# Swapping side chains on a minibinder for MraZ

A phenylalanine on a helix near the end of the target chain is the landmark of this site, with several binder side chains gathered around its ring. The target is the transcriptional regulator MraZ from Phocaeicola vulgatus, and the binder is a helical protein of 82 residues. Nothing here is measured in a lab: the structures are computed, and each effect is judged from a model's assessment of the interface.

Target sequence: MRFLGNSEAKTDAKGRVFLPAVFRKQLQAASQECLILRKDTYQDCLVLYPENVWNEQMNELRCKLNRWNSRHQMIFRQFVSDVEVITLDGNGRFLIPKRYLKLAKIQQDVRFIGLDDTIEIWSKEIADKPFITPEDFGKELEEIMGTNNNVEIE

Starting binder: SAASDNSFAVRQRARRLRRFLALAYAHLEILVAKGKTREASAIARGYIRHLRKLLRRLLAQGQPQRYIRIVREFIRLYRRIA

Co-folded model of the target and the binder:
Amino acid sequence: MRFLGNSEAKTDAKGRVFLPAVFRKQLQAASQECLILRKDTYQDCLVLYPENVWNEQMNELRCKLNRWNSRHQMIFRQFVSDVEVITLDGNGRFLIPKRYLKLAKIQQDVRFIGLDDTIEIWSKEIADKPFITPEDFGKELEEIMGTNNNVEIE
Amino acid sequence: SAASDNSFAVRQRARRLRRFLALAYAHLEILVAKGKTREASAIARGYIRHLRKLLRRLLAQGQPQRYIRIVREFIRLYRRIA
Repeated sequence: MRFLGNSEAKTDAKGRVFLPAVFRKQLQAASQECLILRKDTYQDCLVLYPENVWNEQMNELRCKLNRWNSRHQMIFRQFVSDVEVITLDGNGRFLIPKRYLKLAKIQQDVRFIGLDDTIEIWSKEIADKPFITPEDFGKELEEIMGTNNNVEIE
Repeated sequence: SAASDNSFAVRQRARRLRRFLALAYAHLEILVAKGKTREASAIARGYIRHLRKLLRRLLAQGQPQRYIRIVREFIRLYRRIA
């Protein structure tokens, strides 16, 4: 299942928002009814996981769990302990709890961004900032694909 | 190569790579939506140059196919904007 592209949306006063139709159709085609909402560990955005993607990541993490490594236990705890299970209502809306709106610095305007197997929710103000230059893209690509910058779970 | 392609470390790095490339693709699409198609095209061509350089390195080093597939996929996607 692959999410690509972006769409603007607005939360209402209660924090409800429509999931963009393009992503909703992709979820329906994959028979995914539940989504997992969490705050990204590093960035000011929220992440929606289809349930099957979440379960796969949890199984991988569980297989790599080292109970004697305090950093691994801390990362696992953060990853699993502050999530919200959401379902869409009959109109294709879901509720973003107010604590998550605050954590992601969302007032009203959001941008949904498809990131392959997940969907990210950004404050539109943050998402609309200047884009990565080709120079910075090359630097980040080398950081990801270099040997020294990975935190590996052994 | 199939054995190394499926290690936890390879899968984790592949996930980081795919997330970054997808985020950069989404930012290009935001530029296009704002009517800045020429700017997005120029930036996409720059991204493609970096990805082609990386691809040549990965192939020369015999790196896992998981990385190679991701890089080729995003070269195709960025070309749609370039």

That landmark is the target's Phe137, which lies in a greasy patch with Leu141, Ile144 and Met145. Another part of the site offers Leu115 and the acidic Asp116, Asp117 and Glu120. Every swap below is in the binder, made on the best design so far and compared with it.

## Candidate 1: Leu58→Phe

Leu58, on helix 3, only grazes the target's Met145. Leu58→Phe is predicted to be binding-neutral. The ring does settle against Met145, but the binder's Leu54 loses its hold on that residue, so one contact probably just replaces another. Leucine stays.

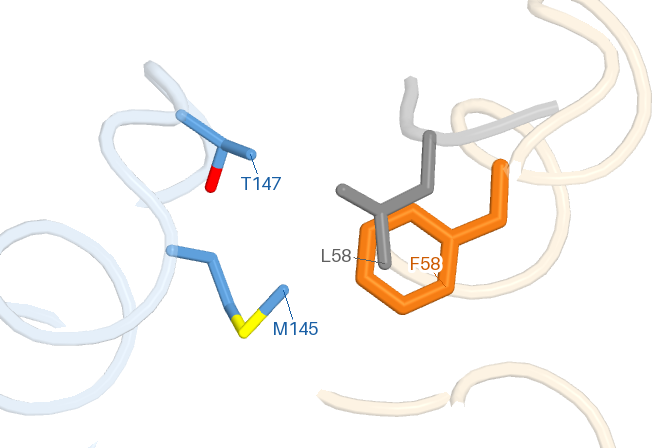
Leu58→Phe near the target's Met145 and Thr147, with the old side chain in gray, the new one in orange and target residues in blue. The close-ups each come from a single predicted structure, whose polar contacts are dashed; the text follows the consensus of the predictions, so the two can differ.

## Candidate 2: Arg18→Glu

Arg18, on helix 2, forms a salt bridge with the target's Asp116 but also sits near its positively charged Arg2. Adding Arg18→Glu is expected to make binding weaker. Glutamate reverses both relationships, pairing with Arg2 while facing a like charge in Asp116. The Asp116 pairing seems the more valuable, and arginine stays.

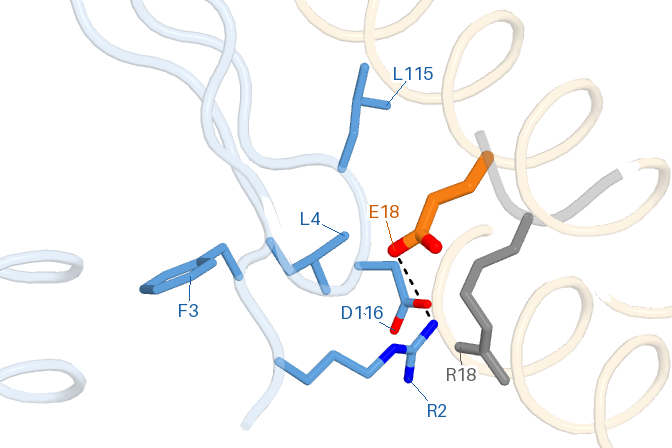
Arg18→Glu among the target's Arg2, Phe3, Leu4, Leu115 and Asp116.

## Candidate 3: Phe8→Met/Tyr78→Asp

Phe8, on helix 2, lies against the target's Glu60 and Lys64, while Tyr78, on helix 4, touches its Phe137. Carrying both swaps, the binder is about unchanged in predicted binding. Methionine keeps the same partners, and aspartate has no lasting contact. Tyr78 may be dispensable, although the swaps could offset each other. Neither is kept.

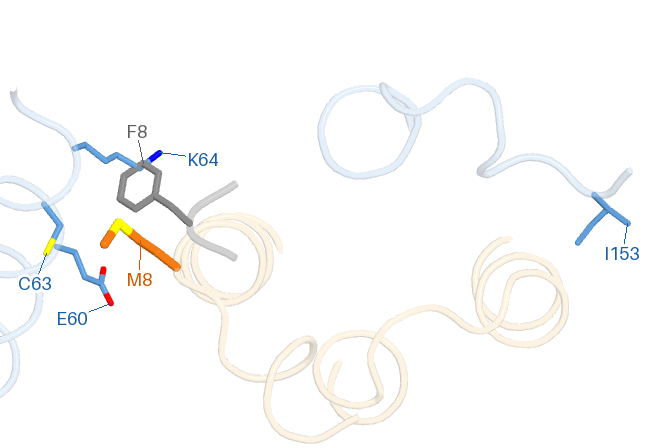
Phe8→Met beside the target's Glu60, Cys63, Lys64 and Ile153.

## Candidate 4: Glu29→Phe/Tyr78→Met

Glu29, on helix 2, brushes the target's Gly5 and Asn6, and Tyr78 rests on its Phe137. In the model, this pair disfavors binding. Met78 still reaches Phe137, whereas Phe29 finds no stable partner. Since position 78 accepted aspartate earlier, I suspect the loss of polar Glu29, but the two are not separated here. Both are dropped.

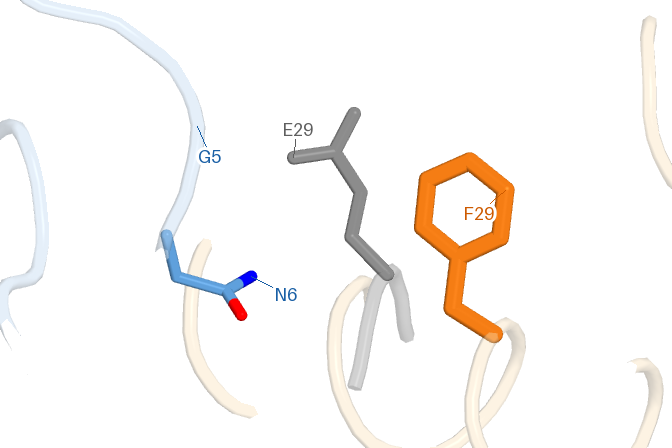
Glu29→Phe next to the target's Gly5 and Asn6.

## Candidate 5: Arg18→Gly

This removes the side chain that pairs with the target's Asp116. Arg18→Gly is a predicted loss for binding. Glycine merely skims the target's Leu115, and the binder's Tyr25 and Leu77 come off its Leu4. Escaping Arg2's like charge apparently cannot repay the missing salt bridge, and glycine may also loosen the helix. Arg18 remains.

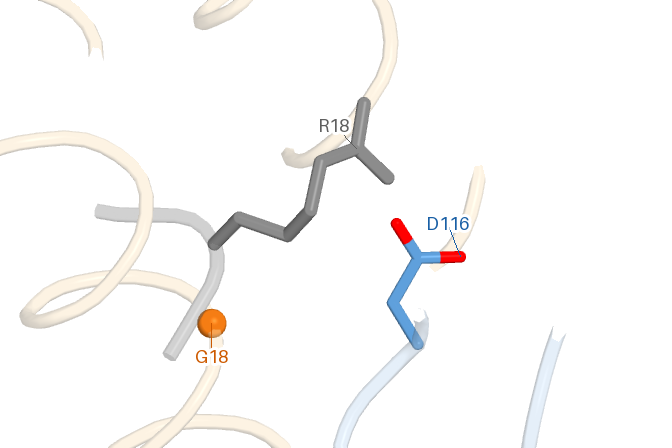
Arg18→Gly opposite the target's Asp116.

## Candidate 6: Gln12→Glu/Glu73→Val

Gln12, on helix 2, is in faint contact with the target's Glu60, and Glu73, on helix 4, bridges to its Arg2. Together, the swaps are expected to weaken binding. Neither new residue holds a contact, and the binder's Tyr25 and Leu77 again leave the target's Leu4. An acid near Glu60 or the lost bridge could be responsible. The pair is discarded.

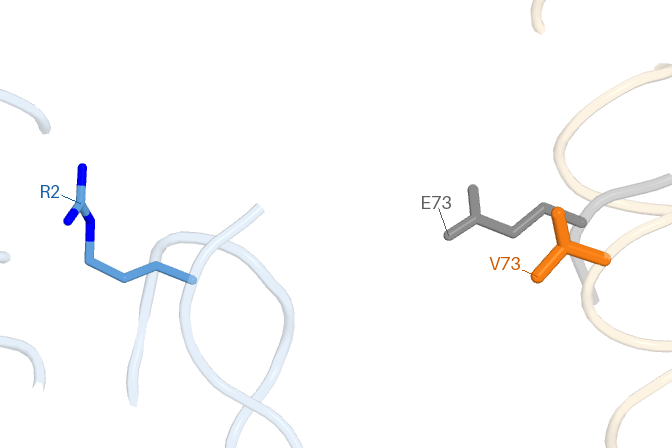
Glu73→Val near the target's Arg2.

## Candidate 7: Lys34→Asn/Glu73→Ala

Lys34, on helix 2, just reaches the target's Asp128, while Glu73 pairs with its Arg2. With these swaps, modelled binding improves, making this the best design so far.

Asn34 lightly touches the target's Arg111 and Asp128, and Ala73 has no steady partner. The larger changes lie elsewhere: the binder's Arg19 gains a hydrogen bond to the Leu115 backbone and a salt bridge with Asp117, while its Arg11 loses the bridge to Glu60. Helix 2 may be seated better, though this comparison cannot credit either swap alone.

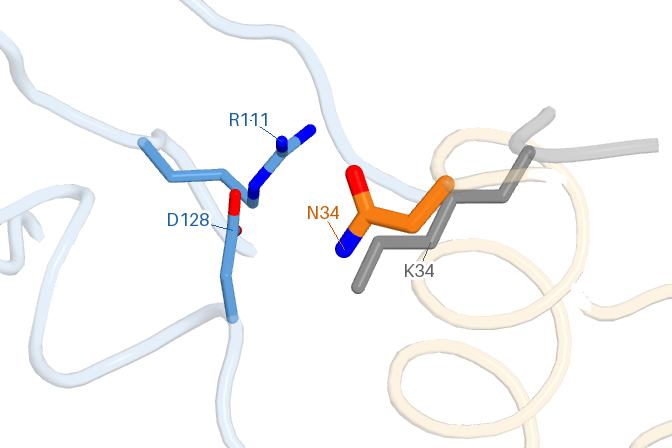
Lys34→Asn beside the target's Arg111 and Asp128.

## Candidate 8: Asn34→Lys

Asn34, with its light touch on the target's Arg111 and Asp128, reverts while Ala73 stays. In the model, this strongly disfavors binding. Lysine makes no lasting contact, and the binder's Arg19 loses its backbone hydrogen bond. So asparagine matters, at least alongside Ala73, perhaps because a short, neutral side chain suits the neighborhood of Arg111. Asn34 is retained.

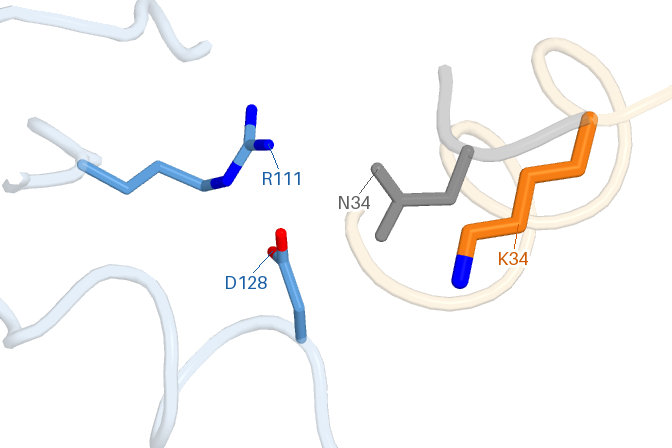
Asn34→Lys near the target's Arg111 and Asp128.

## Candidate 9: Leu17→Ala/Leu31→Ala

These helix 2 leucines rest on the target's Met145 and Pro130, respectively. Trimming both is a computed loss for binding. Ala17 still touches Met145 and Ala31 meets the target's Phe131, but the binder shifts and its Arg19 loses the Leu115 hydrogen bond and Asp117 bridge. The larger side chains probably help set the pose, and both stay.

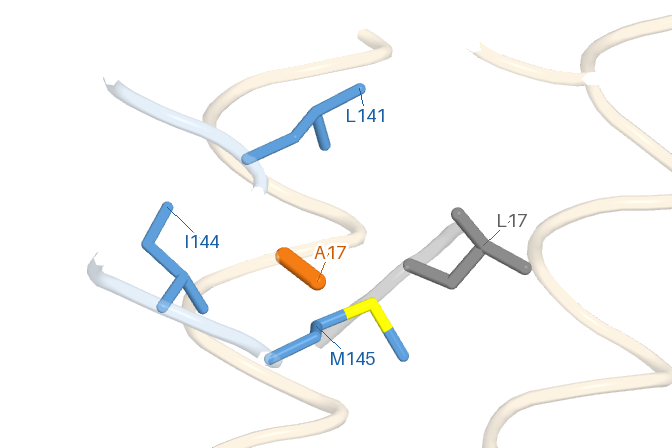
Leu17→Ala facing the target's Leu141, Ile144 and Met145.

## Candidate 10: His50→Gln

His50, on helix 3, hydrogen-bonds to the backbone of the target's Pro134 and lies against Phe137 and Gly138. Adding His50→Gln should, by prediction, leave binding about the same. Glutamine keeps the packing without the hydrogen bond, suggesting that bond contributes little. Histidine stays.

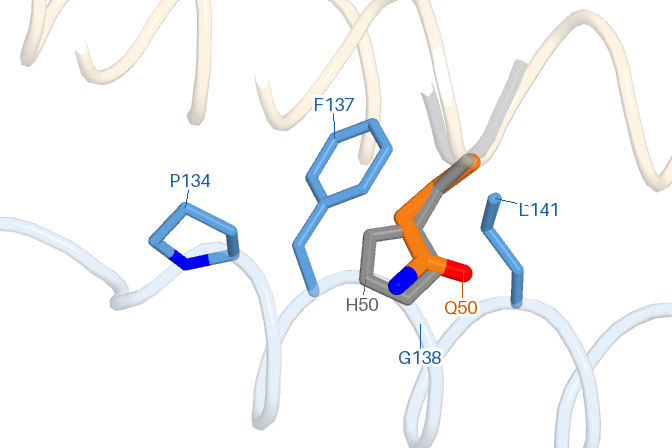
His50→Gln with the target's Pro134, Phe137, Gly138 and Leu141.

## Candidate 11: Arg18→Ala

Arg18 now leans on the target's Arg2 as well as pairing with Asp116. Carrying alanine, the binder is badly impaired in predicted binding. The pose moves, Ala18 lands on the target's Leu115, and the binder's Arg19 loses its links to the Leu115 backbone, Asp117 and Thr118. Alanine suits helices, so the missing arginine is the likelier cause. The swap is dropped.

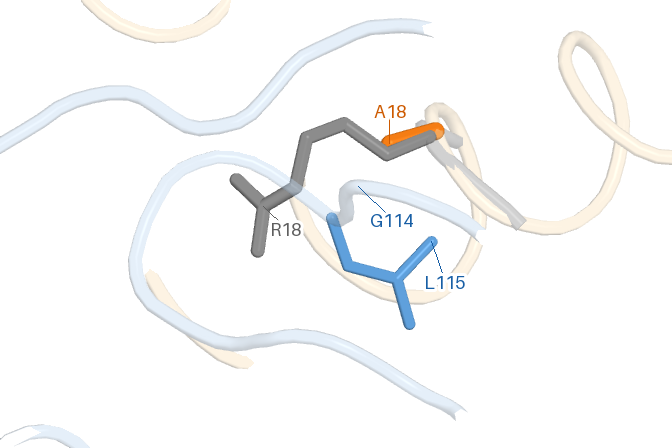
Arg18→Ala by the target's Gly114 and Leu115, with the old binder laid onto the new pose.

## Candidate 12: Leu23→Arg

Leu23, on helix 2, sits against the target's Leu115 and Ile132. The swap is predicted to favor binding, and this becomes the best design so far. Arginine keeps the Leu115 contact and adds a salt bridge with the target's Glu120. It likely works because its hydrocarbon stem can stand in for leucine while its charged tip reaches the acid.

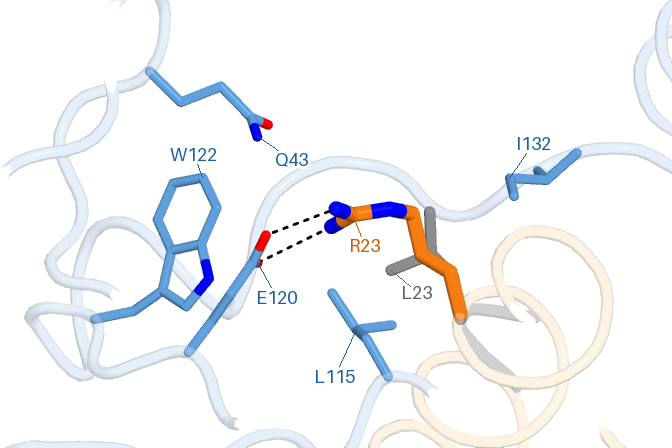
Leu23→Arg among the target's Gln43, Leu115, Glu120, Trp122 and Ile132.

## Candidate 13: Arg23→Gln

Arg23 spans the target's Leu115 and Glu120. Arg23→Gln is a large predicted loss for binding. Glutamine hydrogen-bonds to the target's Gln43 but gives up both earlier contacts, and the binder's Arg19 takes up Glu120 while losing its backbone bond. Polarity alone seems a poor substitute for length and charge. Arg23 stays.

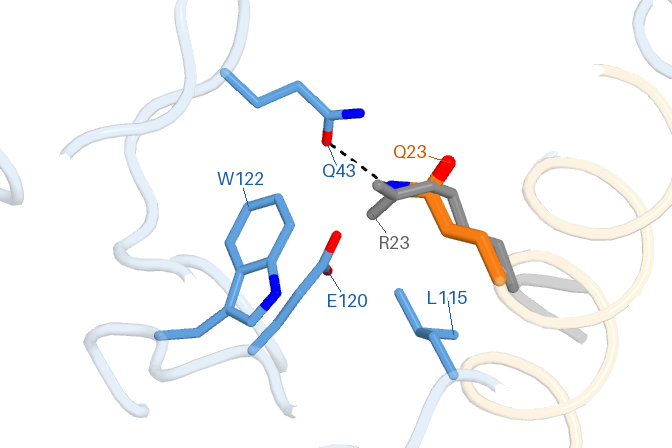
Arg23→Gln with the target's Gln43, Leu115, Glu120 and Trp122.

## Candidate 14: Arg15→Met

Arg15, on helix 2, now forms a salt bridge with the target's Asp117. Adding Arg15→Met is expected to make binding much weaker. Methionine finds no steady partner, and the binder's Arg19 loses its hydrogen bonds to Leu115 and Thr118. The charge probably helps anchor this stretch to the acidic loop, so arginine is kept.

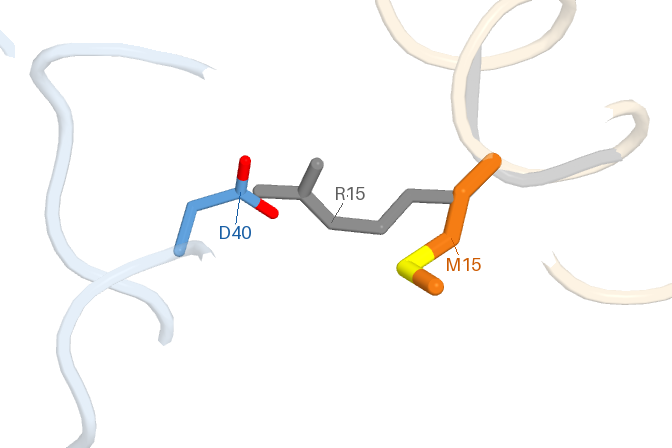
Arg15→Met near the target's Asp40, with the old binder laid onto the new pose.

## Candidate 15: Glu39→Met/Arg57→Tyr

Both are on helix 3, where Glu39 grazes the target's Phe131 and Arg57 pairs with its Glu142. Carrying the two, the binder is greatly impaired in modelled binding. Met39 only brushes the target's Pro130, Tyr57 has no stable contact, and the binder's Arg18 stops packing against Asp116. The lost Glu142 bridge is a plausible cause, though untested alone. Neither is kept.

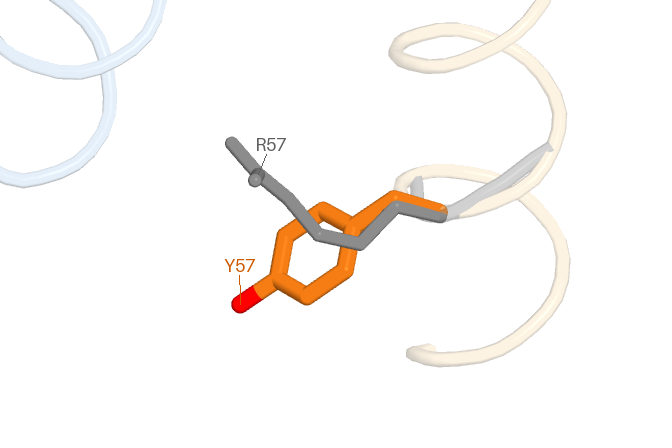
Arg57→Tyr, with the old binder laid onto the new pose and no target residue close enough to draw.

## Candidate 16: Gln12→Tyr

In the current design, Gln12 has no consistent contact with the target. The swap strongly disfavors binding in the model. Tyrosine makes no steady contact either, and although the binder's Phe74 leaves the target's Leu4, the contacts do not explain so large an effect. Glutamine stays.

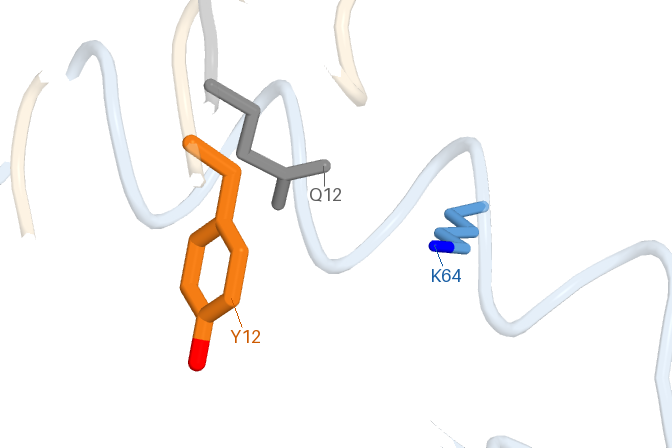
Gln12→Tyr near the target's Lys64.

## Candidate 17: Ala24→Met/Glu29→His

On helix 2, Ala24 sits against the target's Phe137, and Glu29 now hydrogen-bonds to its Asn6. The pair is a predicted loss for binding. Met24 adds contact with the target's Ile132, but the binder's His27 loses it, and His29 hardly reaches Asn6. Crowding, the lost hydrogen bond or both may be the cause. Neither is carried forward.

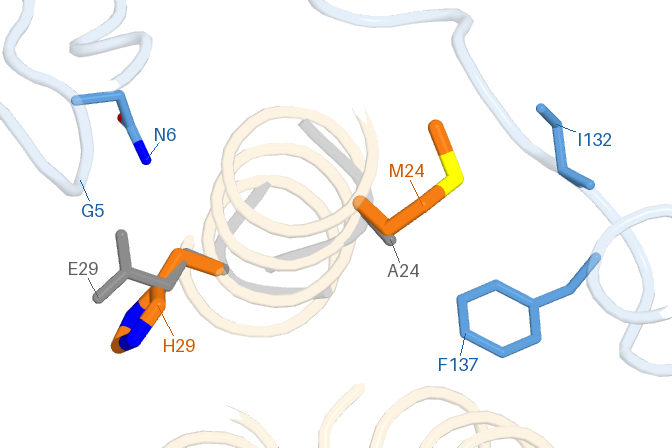
Ala24→Met/Glu29→His with the target's Gly5, Asn6, Ile132 and Phe137.

## What this target wants

The best design overall is candidate 12, carrying Leu23→Arg/Lys34→Asn/Glu73→Ala. Its predicted binding is far better than the starting binder's, and its interface is modelled with confidence.

Final binder: SAASDNSFAVRQRARRLRRFLARAYAHLEILVANGKTREASAIARGYIRHLRKLLRRLLAQGQPQRYIRIVRAFIRLYRRIA

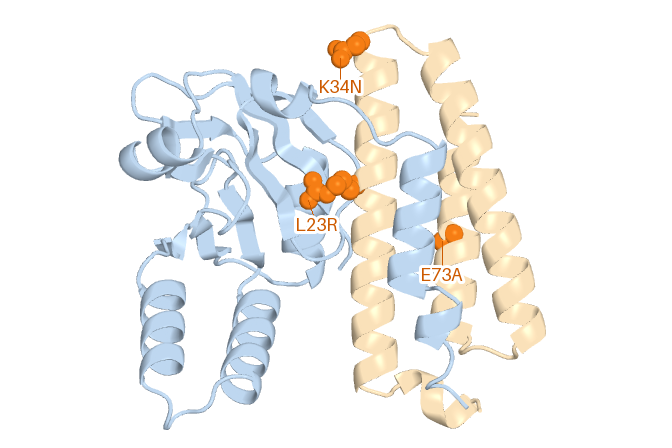
The whole final complex, with the target in pale blue, the binder in pale orange and side chains that differ from the start as orange spheres.

The predictions favor a row of arginines on the binder's helix 2: Arg15 for the target's Asp117, Arg18 for Asp116 and Arg23 for Glu120. The binder's Arg19, never swapped, ties into the Leu115 backbone, Asp117 and Thr118, and several weaker candidates disturb those links. At binder position 34, asparagine is preferred to lysine.

In the model, the binder's Phe20, Leu21, Ala24, Tyr47 and Leu51 supply a largely nonpolar cover for the target's Phe137, with Leu17 and Leu54 on Met145. Most of these were not varied, while the binder's positions 50 and 58 each tolerate the substitute tried.

The predictions argue against removing the charge at binder positions 15, 18 or 23, or placing tyrosine at 12. With less certainty, since the swaps came in pairs, they favor keeping Leu17, Ala24, Glu29, Leu31 and Arg57.